Biochemist: The target is ribosome-binding factor A from Saccharophagus degradans: MPREFFRSDRIADAIQRSLARVIQTEVRDPRLGLVNINSVDVTRDLSIAKVYVTVVGAKEESESEVAVKVLNKAAGFLRNVIAKELTMRSAPRLSFFYDRTAVQGQNLSNLIDRAVAADKQRSEDEGE

The starting minibinder is: SPPETLAELFEAAMAEEKAGDAIMVLEAITENLVKDEEVKEDAEFRIRYFRRQLHRVETQEDLEELLREQRELFEELKRHQ

A model of the two together, with the target as the first chain:
Amino acid sequence: MPREFFRSDRIADAIQRSLARVIQTEVRDPRLGLVNINSVDVTRDLSIAKVYVTVVGAKEESESEVAVKVLNKAAGFLRNVIAKELTMRSAPRLSFFYDRTAVQGQNLSNLIDRAVAADKQRSEDEGE
Amino acid sequence: SPPETLAELFEAAMAEEKAGDAIMVLEAITENLVKDEEVKEDAEFRIRYFRRQLHRVETQEDLEELLREQRELFEELKRHQ
Repeated sequence: MPREFFRSDRIADAIQRSLARVIQTEVRDPRLGLVNINSVDVTRDLSIAKVYVTVVGAKEESESEVAVKVLNKAAGFLRNVIAKELTMRSAPRLSFFYDRTAVQGQNLSNLIDRAVAADKQRSEDEGE
Repeated sequence: SPPETLAELFEAAMAEEKAGDAIMVLEAITENLVKDEEVKEDAEFRIRYFRRQLHRVETQEDLEELLREQRELFEELKRHQ
């Protein structure tokens, strides 16, 4: 049987997808950099959304602190945009955090890229 | 011998109970090996759910449940490649 998901999970998923686009297009702060939205965790009562982010190219949490501060200052504006885009009368309040679980070694990313490239090469070799 | 395929990378992550690594590999499998759009969309939703659960892991039991759900998705994706 398929796994059943709470409404808070469905709302979290919708917010995550919308925020990825909205931040890129609506937040015009040069200090922000390129932000990945890694996950969104919405409370069961739907009142709060915890948004976990990383910044492309940042090697330490301190390099991401500025971006997180910028996003939290914009949280009210972003909440309003999200509410309109998702047609919600009341969207969760947004709080932004650096994603401490982003344990991505450069080695794994490279191994993944090689595995993908090898598969594409085999497909090309099978073709005329 | 080192893992060379996405499936082998997934098994290596599971053997070490590295749920974050497993998520990355599942994402790559979904993006590169799955062609059915409905299966892909379902997998993408479940992968985002796994990232939320990763933040909630506090006990070994939490971790084992997450890994079990990741294996379930992996096996389903294998059937749709």

Structural biologist: Every structure and binding effect we discuss is a computational prediction, not a measurement.

Biochemist: How does L9R/F45A/R52V/E69R affect the binder's affinity?

Structural biologist: Predicted affinity falls sharply, so the starting design remains our template. In binder helix 3, Val52 loses arginine's salt bridge and backbone hydrogen bond to target Asp9, and Ala45 loses the packing around target Phe5. Binder Arg69 forfeits a salt bridge to target Arg3, and Arg9 leaves target Ile112. Any of these could contribute.

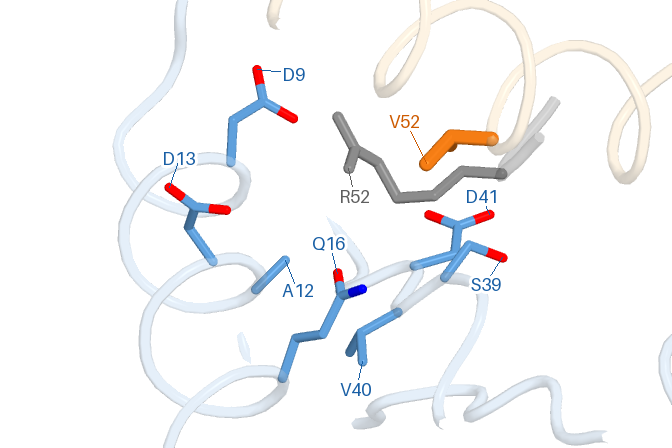
R52V is shown near target Asp9, Val40 and Asp41, with the old side chain gray, the new orange and target residues blue. The close-ups each come from a single predicted structure, whose polar contacts are dashed; some don't hold up in repeat predictions, and the text doesn't count them.

Biochemist: Does N32Y/F45Y/R48Q raise, lower or preserve binding?

Structural biologist: It lowers predicted binding. Binder Gln48 hydrogen-bonds to target Gln16 but gives up the salt bridge to Asp13, perhaps a poor exchange. Binder Tyr45 retains only target Phe5, while Tyr32 still meets target Val116.

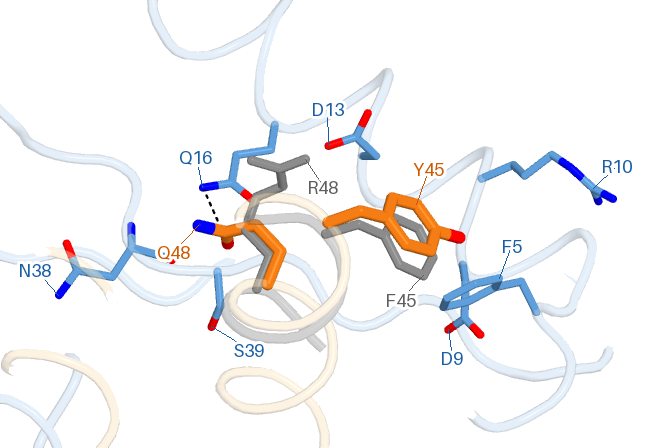
F45Y/R48Q is shown with target Phe5, Asp13 and Gln16.

Biochemist: Does A7S/M14L/L33W/F45E impair binding?

Structural biologist: No, modelled binding is about the same, and the template stays. Binder Glu45 still rests against target Phe5, though near the like charge of Asp13. A new salt bridge from binder Arg52 to that aspartate may compensate. The other replacements make little or no contact.

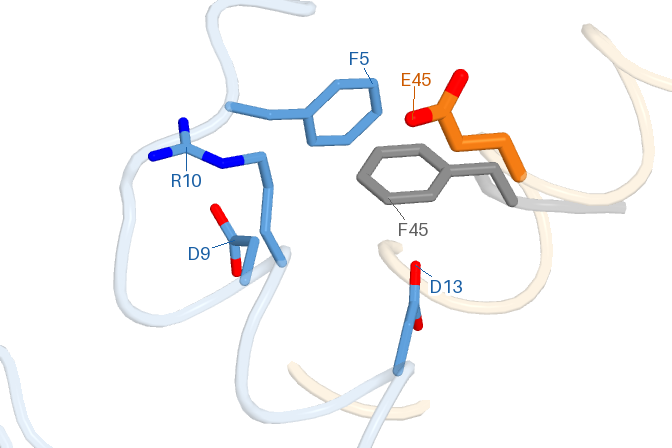
F45E is shown with target Phe5 and Asp13.

Biochemist: In what direction, if any, would D21E/L33W move binding?

Structural biologist: Upward, by prediction, making this candidate the template. In binder helix 2, the longer Glu21 keeps target Leu108 and reaches Val103, which binder Met24 now also meets. Binder Trp33 only grazes target Asp119, so glutamate's reach is the likelier explanation, though it is not isolated.

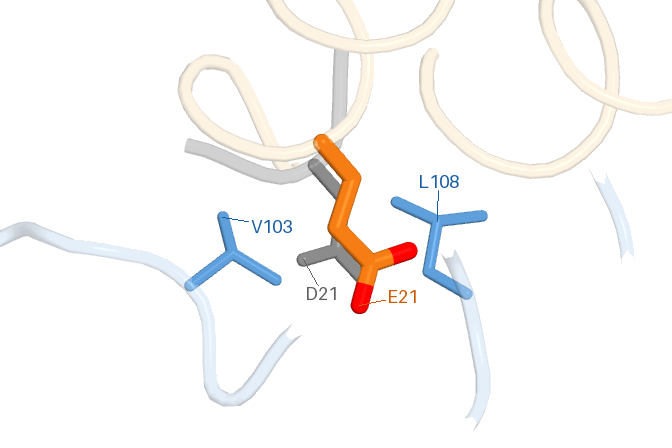
D21E is shown with target Val103 and Leu108.

Biochemist: Would W33K/E72T outcompete the new template?

Structural biologist: Plausibly not; they are predicted to be evenly matched, so the template stands. Binder Lys33 gains a salt bridge to target Asp119, while Thr72 has no lasting contact. The new charge pair may merely repay the cost of shedding water.

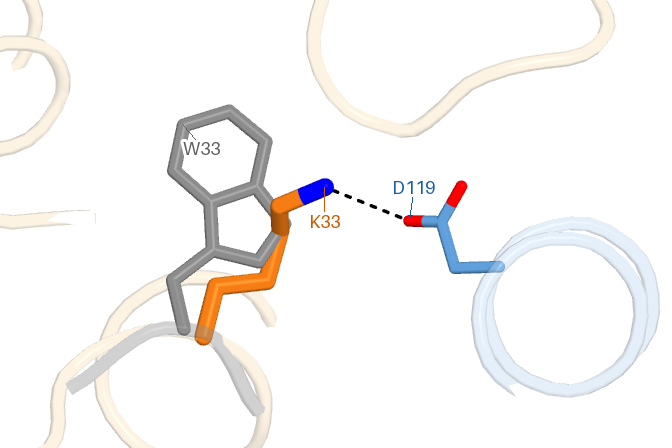
W33K is shown with target Asp119.

Biochemist: What does V25M/N32I/R52Q/H55N do to affinity?

Structural biologist: Computed affinity drops greatly. The binder cannot be placed reliably, so its new contacts are unknown. In the template, Arg52 pairs with target Asp9, and His55 hydrogen-bonds to target Ser39 and Asp99. Shorter, neutral amides may fail in those roles, though the other replacements also alter interface positions.

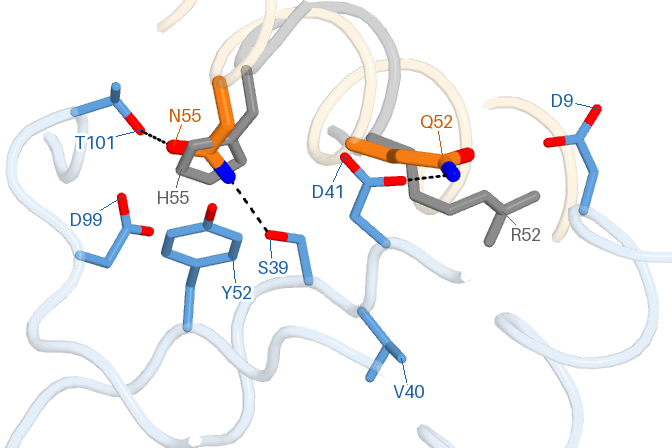
R52Q/H55N is shown with target Asp9, Ser39 and Asp99.

Biochemist: Is binding raised, lowered or preserved by F45E/H55Y/E65L/E72Q?

Structural biologist: Greatly lowered, in the prediction. Binder Tyr55 keeps the hydrogen bond to target Asp99 but loses Ser39 and Thr101, suggesting that the larger ring fits poorly. Binder Met24 also shifts off target Val103 and Ile112, while Leu65 picks up target Met1. F45E appears in an earlier neutral candidate, so suspicion leans toward H55Y.

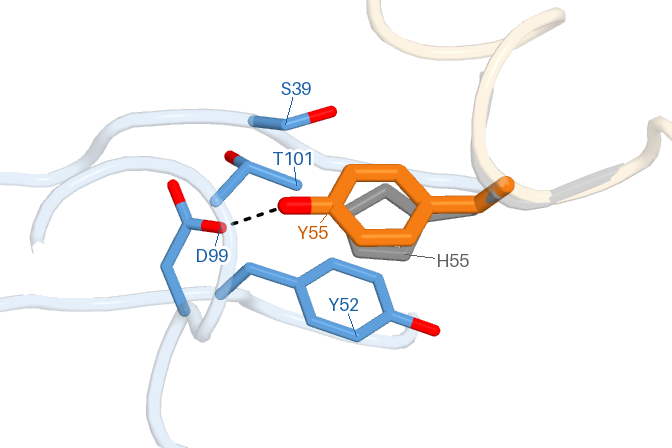
H55Y is shown with target Ser39, Tyr52, Asp99 and Thr101.

Biochemist: Does P3Q/F45T weaken binding?

Structural biologist: No, predicted binding holds level, and the template is unchanged. Binder Thr45 keeps target Phe5 but loses Asp13, while Gln3, in a binder loop, meets target Arg114. An aromatic ring at position 45 seems dispensable.

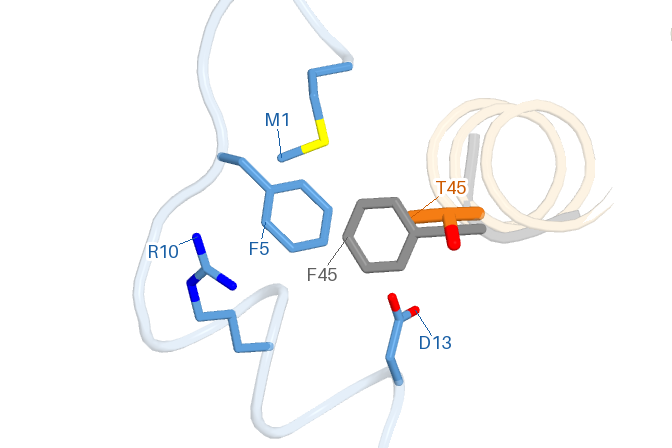
F45T is shown with target Phe5 and Asp13.

Biochemist: Which way, if any, would G20W/D42I/R52Y shift binding?

Structural biologist: Far downward, by prediction, with no trustworthy arrangement of the complex. Tyrosine cannot reproduce binder Arg52's salt bridge to target Asp9, and binder Trp20 might crowd target Val103, but both explanations are inferences.

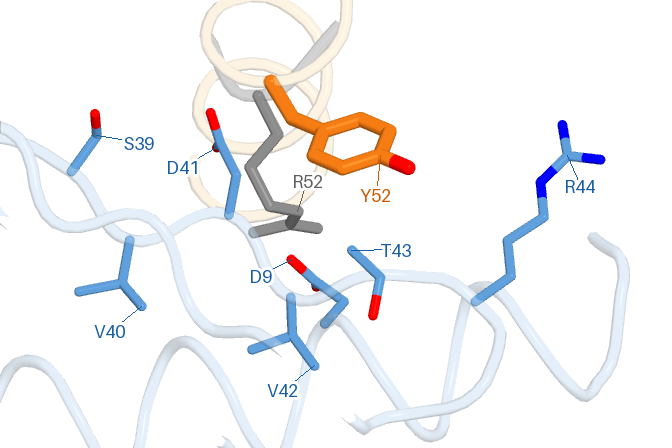
R52Y is shown with target Asp9, Val40 and Asp41.

Biochemist: Would A15E/G20A/E31K beat the template for the target?

Structural biologist: Plausibly yes; predicted binding improves, and this becomes the template. Binder Ala20 only brushes target Thr101 and Val103, and Glu15 and Lys31 have no persistent target partners, so contacts do not explain the gain. Alanine may steady helix 2 better than glycine.

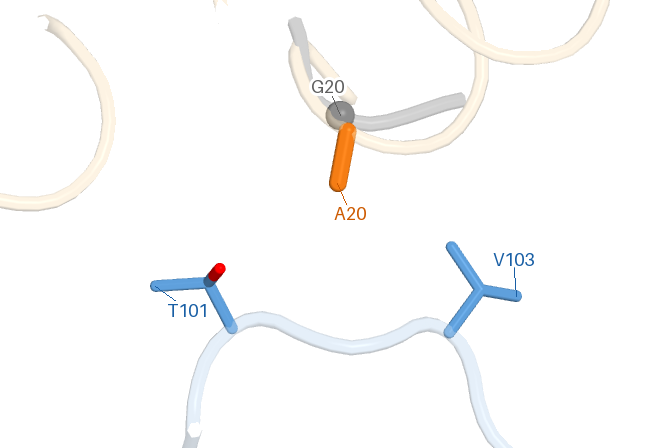
G20A is shown with target Thr101 and Val103.

Biochemist: What is the effect of E8D/V25I/K35R/F45A on affinity?

Structural biologist: None is discernible in the prediction, so the template stays. Binder Ile25 adds target Leu108 alongside Ile112, while Ala45 nearly lets go of target Phe5. Binder Arg52 gains a salt bridge to target Asp13, so gains and losses may cancel.

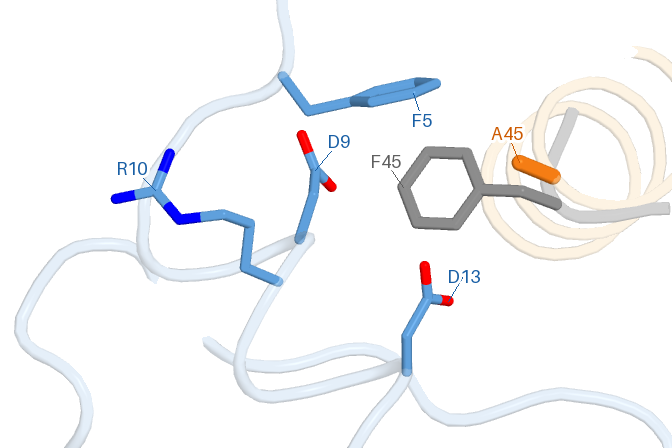
F45A is shown with target Phe5 and Asp13.

Biochemist: Does L9F/F45Y strengthen, weaken or preserve binding?

Structural biologist: It greatly weakens modelled binding. In binder helix 1, Phe9 adds target Leu108, but neighbouring binder Leu6 moves from target Ala115 and Val116 to Ile112. Binder Tyr45 keeps phenylalanine's partners, so extra bulk at position 9 may be disturbing the fit between helices.

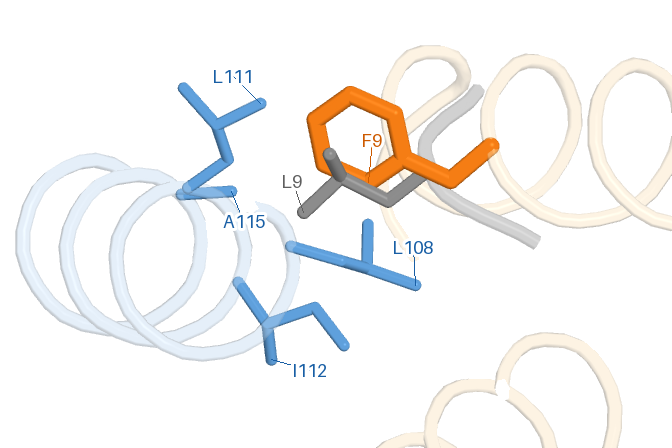
L9F is shown with target Leu108, Leu111, Ile112 and Ala115.

Biochemist: Is binding impaired by R46E/Y49W/R52W?

Structural biologist: Yes, severely, according to the prediction. Binder Trp52 hydrogen-bonds to target Asp41 and the Val40 backbone but has no salt bridge to Asp9. Binder Trp49 also loses that aspartate. A new salt bridge from binder Glu46 to target Arg3 apparently cannot compensate.

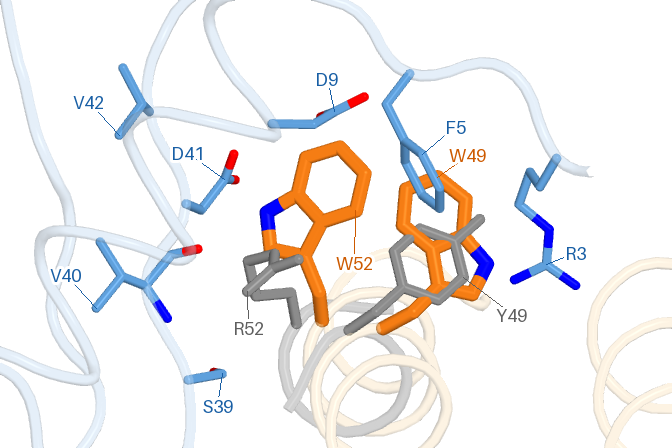
Y49W/R52W is shown with target Phe5, Asp9, Val40 and Asp41.

Biochemist: In what direction, if any, does A20E/R52K take binding?

Structural biologist: Steeply downward, as computed. Binder Lys52 keeps the salt bridge to target Asp9 but loses the backbone hydrogen bond and the packing against Ala12 and Val40. Charge alone may not substitute for arginine's broad guanidinium group, although binder Glu20, now against target Val103, could share the blame.

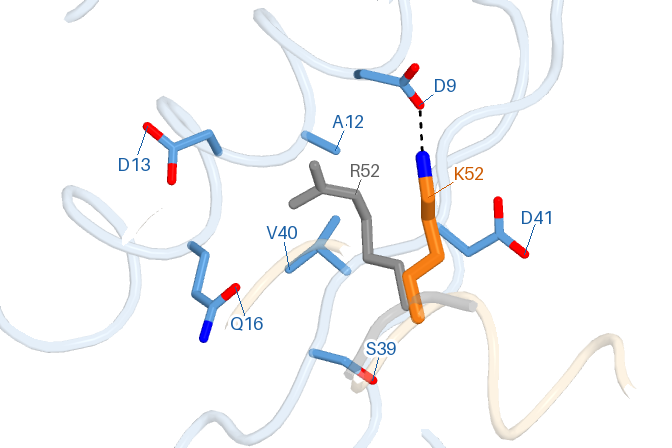
R52K is shown with target Asp9, Ala12 and Val40.

Biochemist: Would A19P/K35R/F45A/Q70L outcompete the template?

Structural biologist: Plausibly it would; predicted binding improves, and it becomes the template. Binder Ala45 only skims target Phe5 and Asp13, while binder Arg52 gains a salt bridge to Asp13. Binder Met24 and Val25 add target Ser109 and Leu108, respectively. The other replacements make no stable contact, and K35R/F45A also occurs in a neutral candidate, so none earns the credit alone.

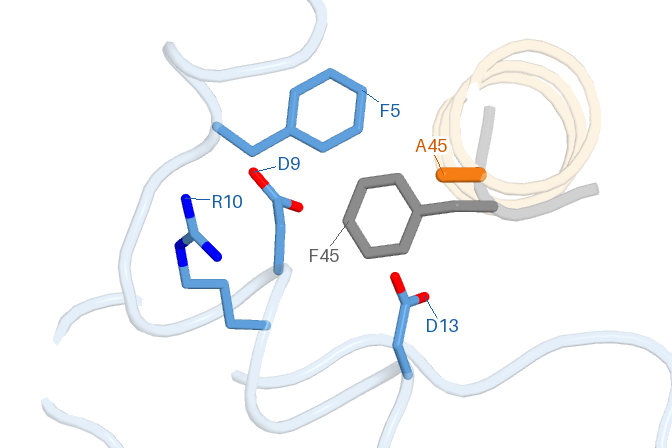
F45A is shown with target Phe5, Asp9 and Asp13.

Biochemist: How does E21N/L54I affect affinity?

Structural biologist: Predicted affinity decreases, so the template stands. The shorter binder Asn21 keeps target Leu108 but loses Val103, again suggesting that reach matters. Binder Ile54 still meets target Thr101, but adjacent His55 loses its hydrogen bond to target Asp99, so either replacement could be responsible.

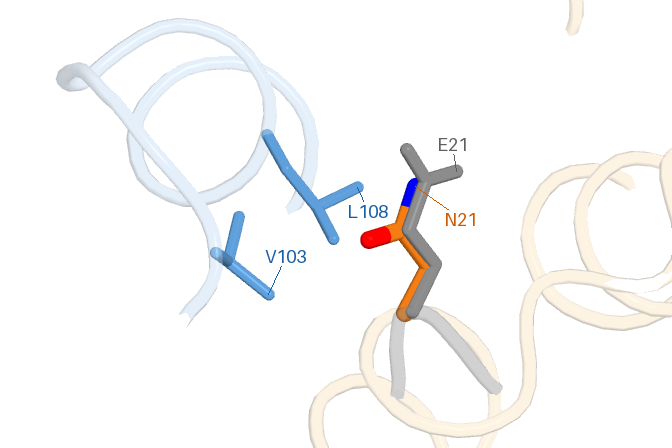
E21N is shown with target Val103 and Leu108.

Biochemist: Which design is best overall?

Structural biologist: The one carrying A15E/A19P/G20A/D21E/E31K/L33W/K35R/F45A/Q70L, with a confidently modelled interface and far better predicted binding than the start: SPPETLAELFEAAMEEEKPAEAIMVLEAITKNWVRDEEVKEDAEARIRYFRRQLHRVETQEDLEELLRELRELFEELKRHQ

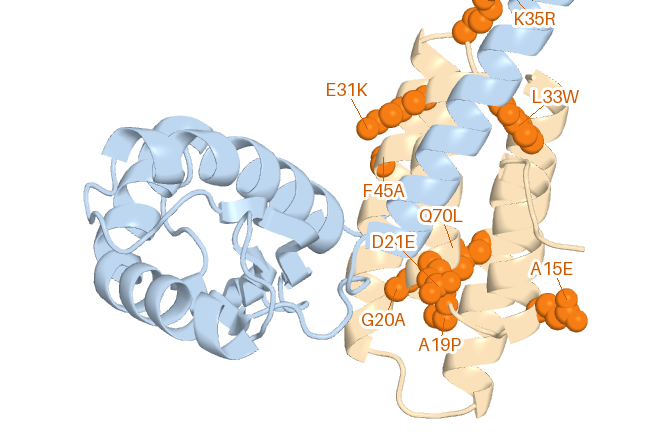
The final complex is shown with the target pale blue, the binder pale orange and side chains that differ from the start as orange spheres.

Biochemist: What does this target want from a binder?

Structural biologist: The predictions favor a hydrophobic face for the target helix spanning Leu108 to Val116, supplied by binder Leu6, Leu9, Met24 and Val25. Beside it, they favor a side chain long enough to reach target Val103, as binder Glu21 does, and a small alanine at position 20.

They also favor a polar face on binder helix 3. Arg48 and Arg52 pair with target Asp13, Arg52 also with target Asp9, and Arg56 with target Asp41, while His55 hydrogen-bonds to target Ser39 and Asp99. Binder position 45 can be small.

Above all, they argue against replacing Arg52, since every candidate that does so fares far worse. Larger rings at binder positions 9 and 55, and losing the charge at 48, also look unfavorable. Because replacements come in groups, these preferences remain inferences.